# Mutating a nanobody against a HicA family toxin

The target is a bacterial HicA family toxin from a type II toxin-antitoxin system.

Target sequence: MGDEYLLARMMRSKAGWGQADLERLYLSFGFDKREGGKHSVYVHPADPRQLRATVARHTSLPTGYVQTAIRLIRLLKEIQSESDP

Starting nanobody, numbered sequentially: EVQLLESGGGEVQPGGSLRLSCAASGFTFSSYFMSWYRQAPGKQREWVSTIGRLGDSIYAESVKGRFTISRDNAKNTLYLQMSSLRAEDTAVYYCARLRRGSYGLSDPDEYDVWGQGTLVTVKP

This is the structural model for those sequences.
Amino acid sequence: MGDEYLLARMMRSKAGWGQADLERLYLSFGFDKREGGKHSVYVHPADPRQLRATVARHTSLPTGYVQTAIRLIRLLKEIQSESDP
Amino acid sequence: EVQLLESGGGEVQPGGSLRLSCAASGFTFSSYFMSWYRQAPGKQREWVSTIGRLGDSIYAESVKGRFTISRDNAKNTLYLQMSSLRAEDTAVYYCARLRRGSYGLSDPDEYDVWGQGTLVTVKP
């Protein structure tokens, strides 16, 4: 089970989050961290090519990063609900 | 009979727009992830975009910001709005249904129903 409380908080307000917050969210939902140059990369083993995101290493991020995380996690949860009949 | 039928292809100038449609029949459309693929002459079939059952979507890097996938579950129809078209977008475009329970969103072997394709040609 991922951090549903953190996900819900981000869904209510997408501003004021940093890379560390998104890392906590992604890791809680089973993504793995990969190192990039100026960015951290998070990939999910279910589909590492398409369930992935790059996040700038900043303490305050544009809301697009949060929106991307929310979309990826919702897609992942849809897939998992099909695989867990 | 399960079917997917693409339409909306044609010739367009660079920078132009097209909207592709894919009519689904014979299955519960709203229960499936759906994707667009494309195949240029002499190339392998390439994943373009996937949309989940509730409308969340992901895109290949080459089309991000230019293409928008959408679905209308009431009409059993998948769409691809293409804008800022380029010569490299010339291809036959296919819609495809992802097998239930598959994790391989960009793996064509995980798609169990394919349309016939619709040709998009971007002129010089």

Every structure and outcome here is a model's prediction, not an experimental result.

## 1. D56Y+S106T

Given D56Y+S106T, the candidate is expected to bind far worse than the starting design, which remains the current lead. In CDR2, D56 lies against target R71, R74 and L75 and forms a salt bridge with R74. In CDR3, S106 hydrogen-bonds to target Q50. Tyrosine removes a charge and threonine adds a branch, but the candidate has no reliable pose, and either mutation could be responsible.

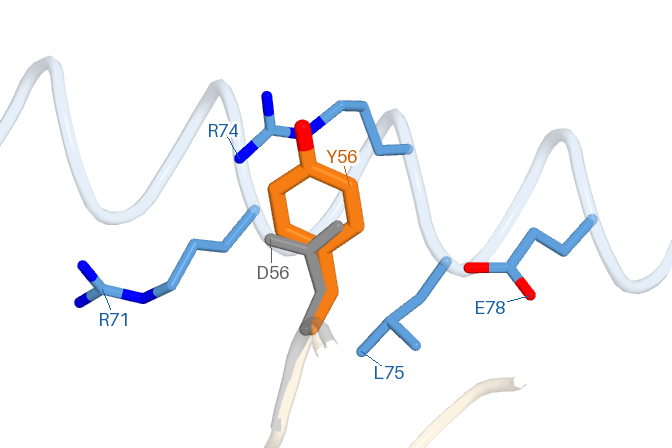
D56Y overlaid on the earlier pose, with the old side chain gray, the new one orange, and target R71, R74, L75 and E78 blue. Dashes in these pictures mark polar contacts in a single prediction; a bond that most other predictions lack is treated as absent in the text.

## 2. S106R

With S106R in place, the binder is predicted to bind much worse than the current lead. The small serine both touches and hydrogen-bonds to target Q50, whereas the arginine candidate cannot be placed confidently. A long cation may crowd this target loop or be repelled by its R49.

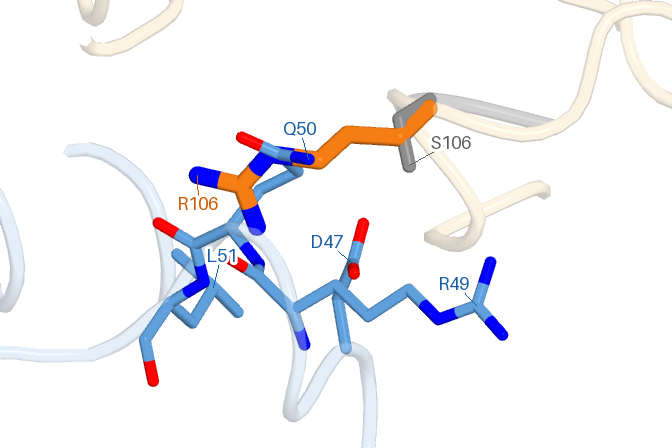
S106R overlaid on the earlier pose beside target D47, R49, Q50 and L51.

## 3. S57K

Relative to the current lead, S57K weakens the predicted association. S57 in CDR2 only grazes target R71 and L75, so there is little direct contact to lose. Lysine might be unwelcome near the positive target R71, but with no dependable pose, that is a guess.

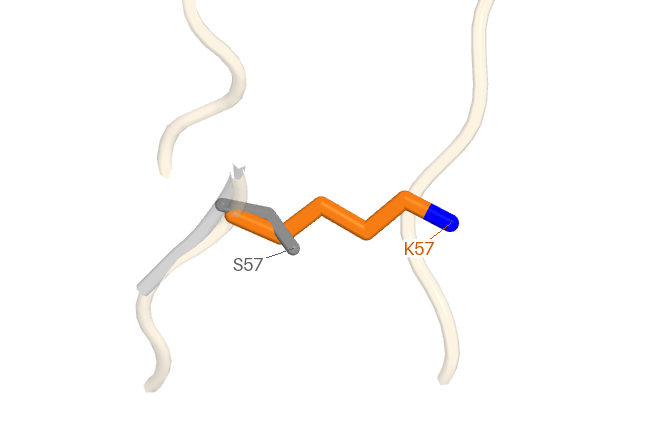
S57K, with no target residue close enough to draw.

## 4. L105V

Given L105V, binding is expected to fall far short of the current lead's. L105 in CDR3 touches both target D47 in a loop and target I79 in a helix, and its backbone hydrogen-bonds to D47. The valine candidate has no convincing pose. Being shorter and branched closer to the backbone, valine may fail to span the two surfaces.

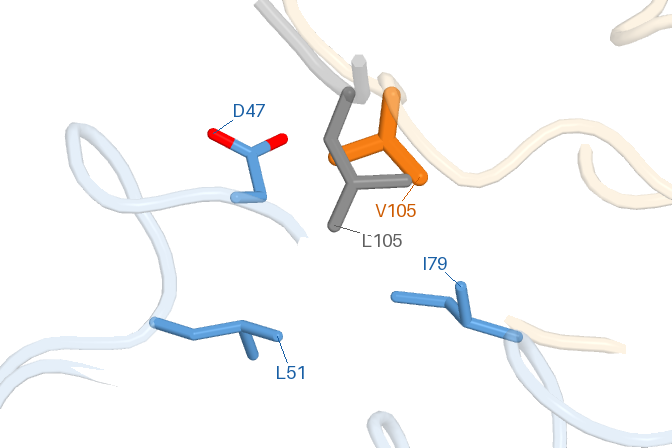
L105V with target D47, L51 and I79.

## 5. S57A

With S57A in place, the binder is predicted to bind better, and it becomes the current lead. Serine brushes target R71 and L75, while alanine brushes only R71, so the contacts don't explain the gain. Taken with S57K, it suggests that a small, uncharged residue suits this part of CDR2.

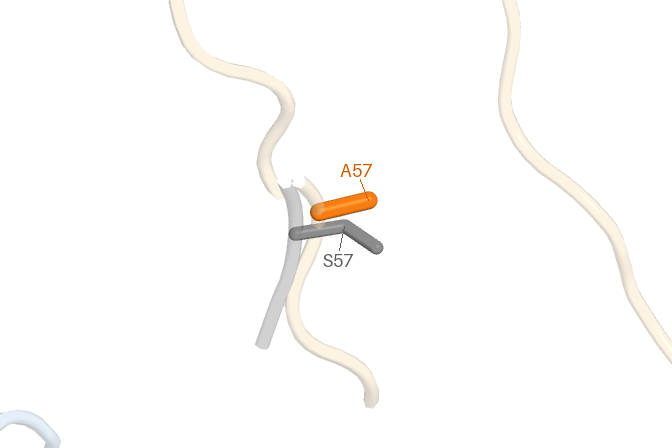
S57A, with no target residue within drawing distance.

## 6. D107E

Relative to the current lead, now carrying S57A, D107E greatly weakens the computed association. Neither acid makes a steady target contact from this CDR3 position, and binder Y103 even gains contact with target S83. The interface offers no clear explanation, though the extra methylene could disturb the loop's own shape.

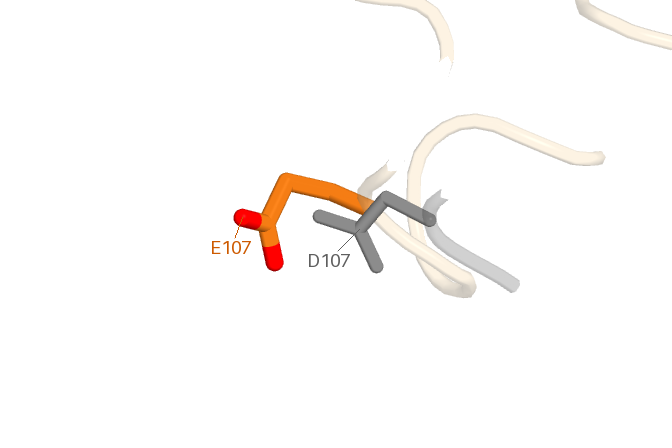
D107E, with no target residue near enough to show.

## 7. L54F

Given L54F, the candidate is expected to bind less well than the current lead. Both side chains rest on target E78 from CDR2, but binder R100 loses its packing against target E82, and binder Y103 loses target Q80. Accommodating the larger ring may shift how CDR3 meets the helix.

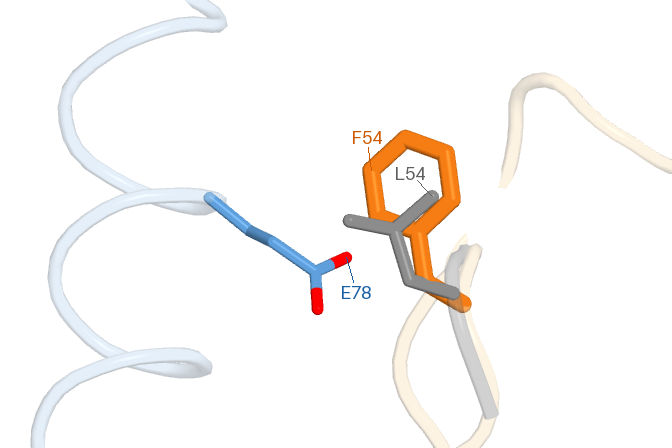
L54F beside target E78.

## 8. R53Y

With R53Y in place, predicted binding is far poorer than the current lead's. R53 in CDR2 forms salt bridges with target E78 and E82, hydrogen-bonds to target S81, and shares backbone-mediated hydrogen bonds with E78. The tyrosine candidate has no trustworthy pose. A neutral ring probably cannot replace a flexible, positive hydrogen-bond donor on this acidic stretch.

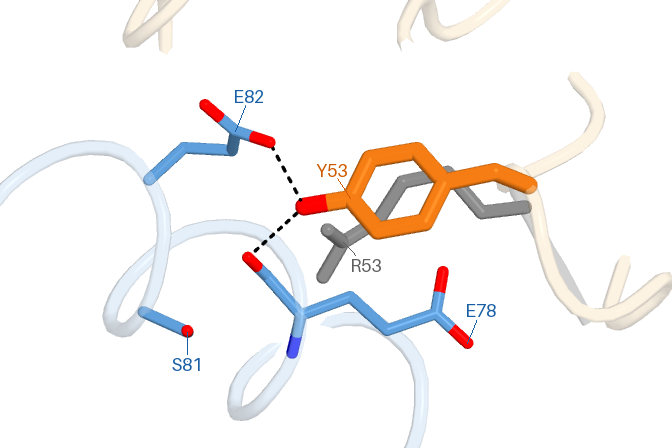
R53Y with target E78, S81 and E82.

## 9. L54R

Relative to the current lead, L54R sharply weakens the modelled association. Arginine keeps leucine's packing against target E78 and adds a salt bridge to it, but binder R53 loses its own bridge to that glutamate. The neighbouring arginines appear to compete, so the new ion pair comes at the cost of an established one.

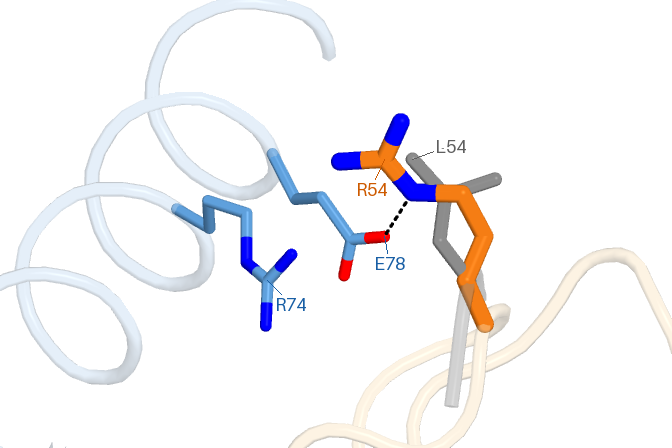
L54R with target R74 and E78.

## 10. I58N

Given I58N, the candidate is expected to fall well short of the current lead in binding. I58 in CDR2 sits against target Q50, and with asparagine the binder's placement becomes uncertain. Glutamine has methylenes that a hydrophobic side chain can cover, and a small polar amide is probably less suited to that job.

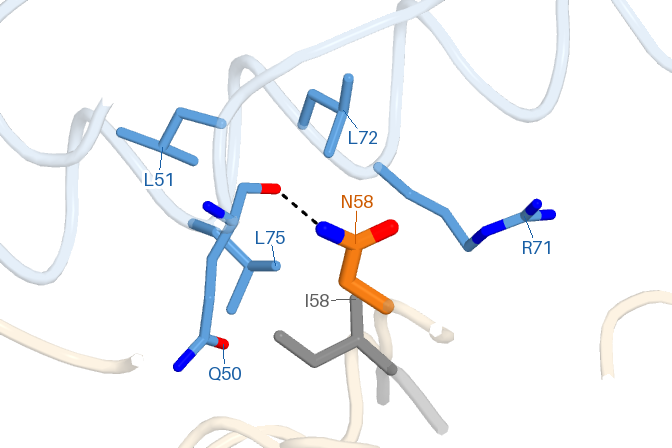
I58N with target Q50, L51, R71, L72 and L75.

## 11. L54A

With L54A in place, the binder is predicted to bind far worse than the current lead. Leucine leans on target E78, while alanine hardly reaches it. Since phenylalanine and arginine also lose, position 54 seems to need enough nonpolar bulk to cover the glutamate's stem, without a large ring or a competing charge.

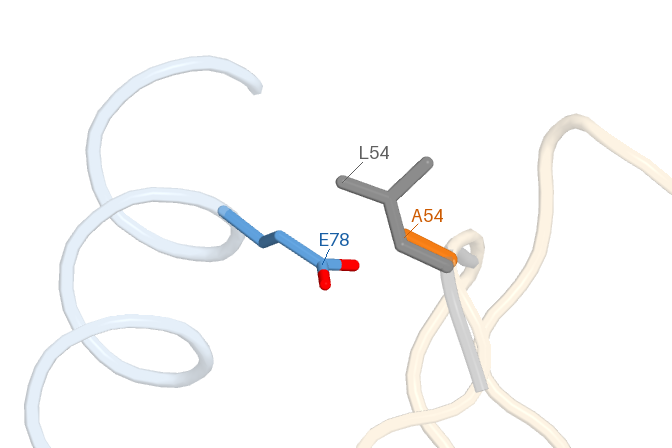
L54A beside target E78.

## 12. G101R+G104N

Relative to the current lead, G101R+G104N greatly weakens the predicted association. In CDR3, R101 keeps the backbone hydrogen bond to target E82 and adds a salt bridge to target D84. G104 skims target D47, and N104 skims target A46 as well.

Elsewhere, binder L105 gains a backbone hydrogen bond to target Q50. However, binder R53 and S106 lose their hydrogen bonds to target S81 and Q50 respectively, and binder Y103 leaves target Q80. The glycines may permit a loop shape that larger residues disturb, but their effects can't be separated.

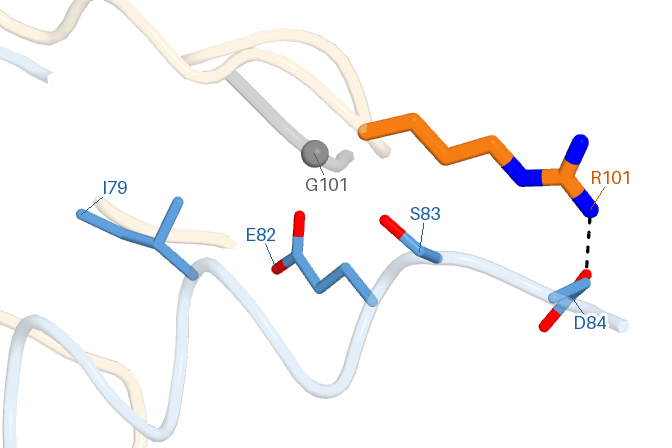
G101R with target I79, E82, S83 and D84.

## 13. D56W

Given D56W, binding is expected to be far weaker than the current lead's. Tryptophan removes a possible repulsion from target E78, but it also gives up the salt bridge to target R74, and no reliable pose emerges. Lost charge pairing or excess bulk could explain this, and either would also fit the candidate containing D56Y.

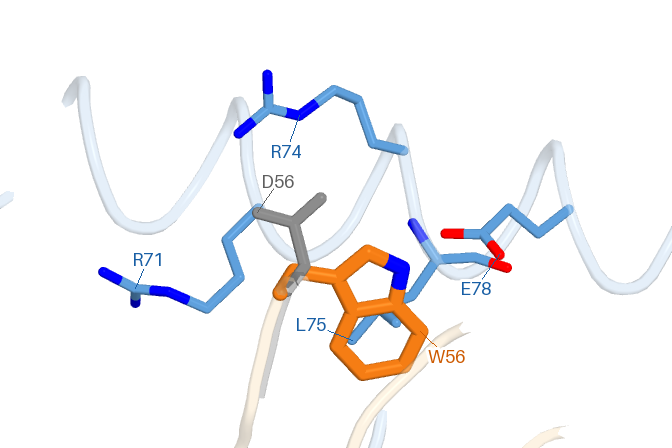
D56W overlaid on the earlier pose beside target R71, R74, L75 and E78.

## 14. S102V

With S102V in place, the binder is predicted to bind better, making S57A+S102V the current lead. Either side chain makes only glancing contact with target I79. The changes lie elsewhere in CDR3: binder G104 gains a backbone hydrogen bond to target D47, while binder Y103 loses target Q80. Valine restricts the backbone more than serine does, so it may favor a better-fitting loop shape.

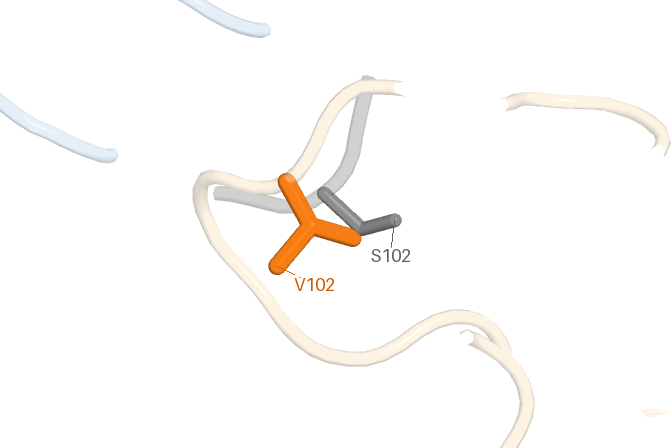
S102V, with no target residue close enough to draw.

## 15. R100K

Relative to the current lead, R100K weakens the computed association. R100 in CDR3 lies against target E82, which lysine scarcely touches. Both are positive, so arginine's reach and flat guanidinium group probably make the difference.

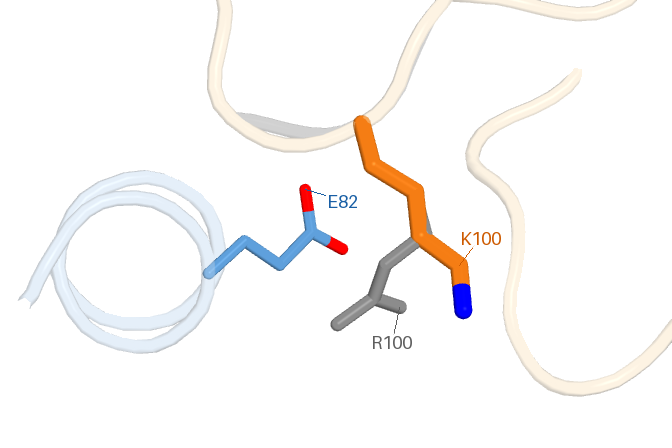
R100K beside target E82.

## 16. Y103F+E110S

Given Y103F+E110S, the candidate is expected to surpass the current lead in binding, and both CDR3 mutations are carried forward. Y103 contacts target A46, L76 and I79. F103 keeps these and adds target D47 and L51, while binder L105 gains packing against target Q50.

Without its hydroxyl, the ring may settle more easily into this largely nonpolar patch. Position 110 has no steady target contact before or after, but removing its negative charge could help near an acidic surface. Neither mutation is tested alone, so the credit belongs to the pair.

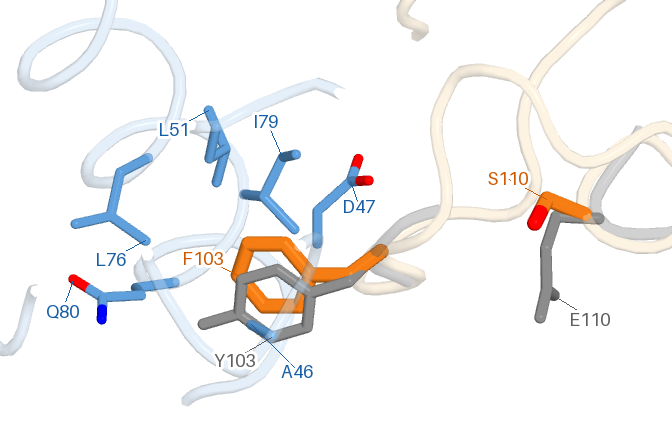
Y103F+E110S with target A46, D47, L51, L76, I79 and Q80.

## 17. F33V+S106E

With F33V+S106E in place, predicted binding is far worse than the current lead's. F33 in CDR1 covers target L75, E78 and I79, which valine only grazes. E106 preserves serine's contacts with target Q50 and adds a salt bridge to target R49.

Packing also shifts: binder L98 gains target I79 and binder F103 gains target Q80, while binder D56 loses target L75 and binder L105 loses I79. Removing the ring may outweigh the new salt bridge, although the glutamate could itself be harmful.

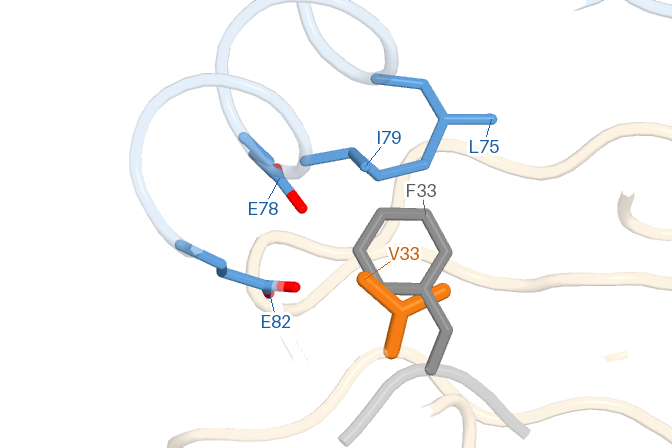
F33V with target L75, E78, I79 and E82.

## The resulting design and what the target wants

The best design overall is S57A+S102V+Y103F+E110S. It has a confidently modelled interface and is predicted to bind far better than the starting nanobody.

Final sequence: EVQLLESGGGEVQPGGSLRLSCAASGFTFSSYFMSWYRQAPGKQREWVSTIGRLGDAIYAESVKGRFTISRDNAKNTLYLQMSSLRAEDTAVYYCARLRRGVFGLSDPDSYDVWGQGTLVTVKP

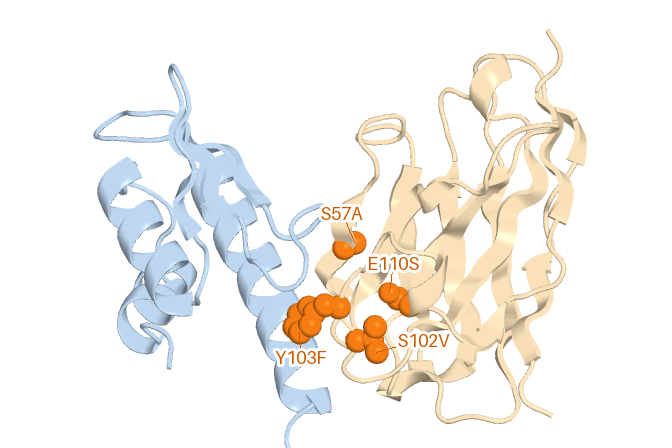
The final complex, with the target pale blue, the binder pale orange, and side chains that differ from the start as orange spheres.

Along the target helix, the predictions favor matched charges around nonpolar packing. Keep binder R53 against target E78, S81 and E82, binder R100 against E82, and the small, acidic binder D56 against target R74. Medium-sized hydrophobic residues suit binder positions 54 and 58. The ring of binder F33 is probably worth keeping over target L75 and I79, though it is only changed as part of a pair.

Between that helix and the target's A46 to L51 loop, the predictions favor a binder with aromatic F103, a full-length leucine at 105, and a small hydrogen-bonding residue at 106 for target Q50. Binder G101 and G104 contribute backbone hydrogen bonds. At the binder's margins, A57 and V102 are favored despite making little direct contact.

The predictions argue against large aromatics at binder positions 53, 54 and 56, added positive charge at 54, 57 and 106, and shorter side chains at 54 and 105. They also argue for retaining binder D107, even without a steady target contact, and against accepting a new salt bridge at the expense of existing interactions.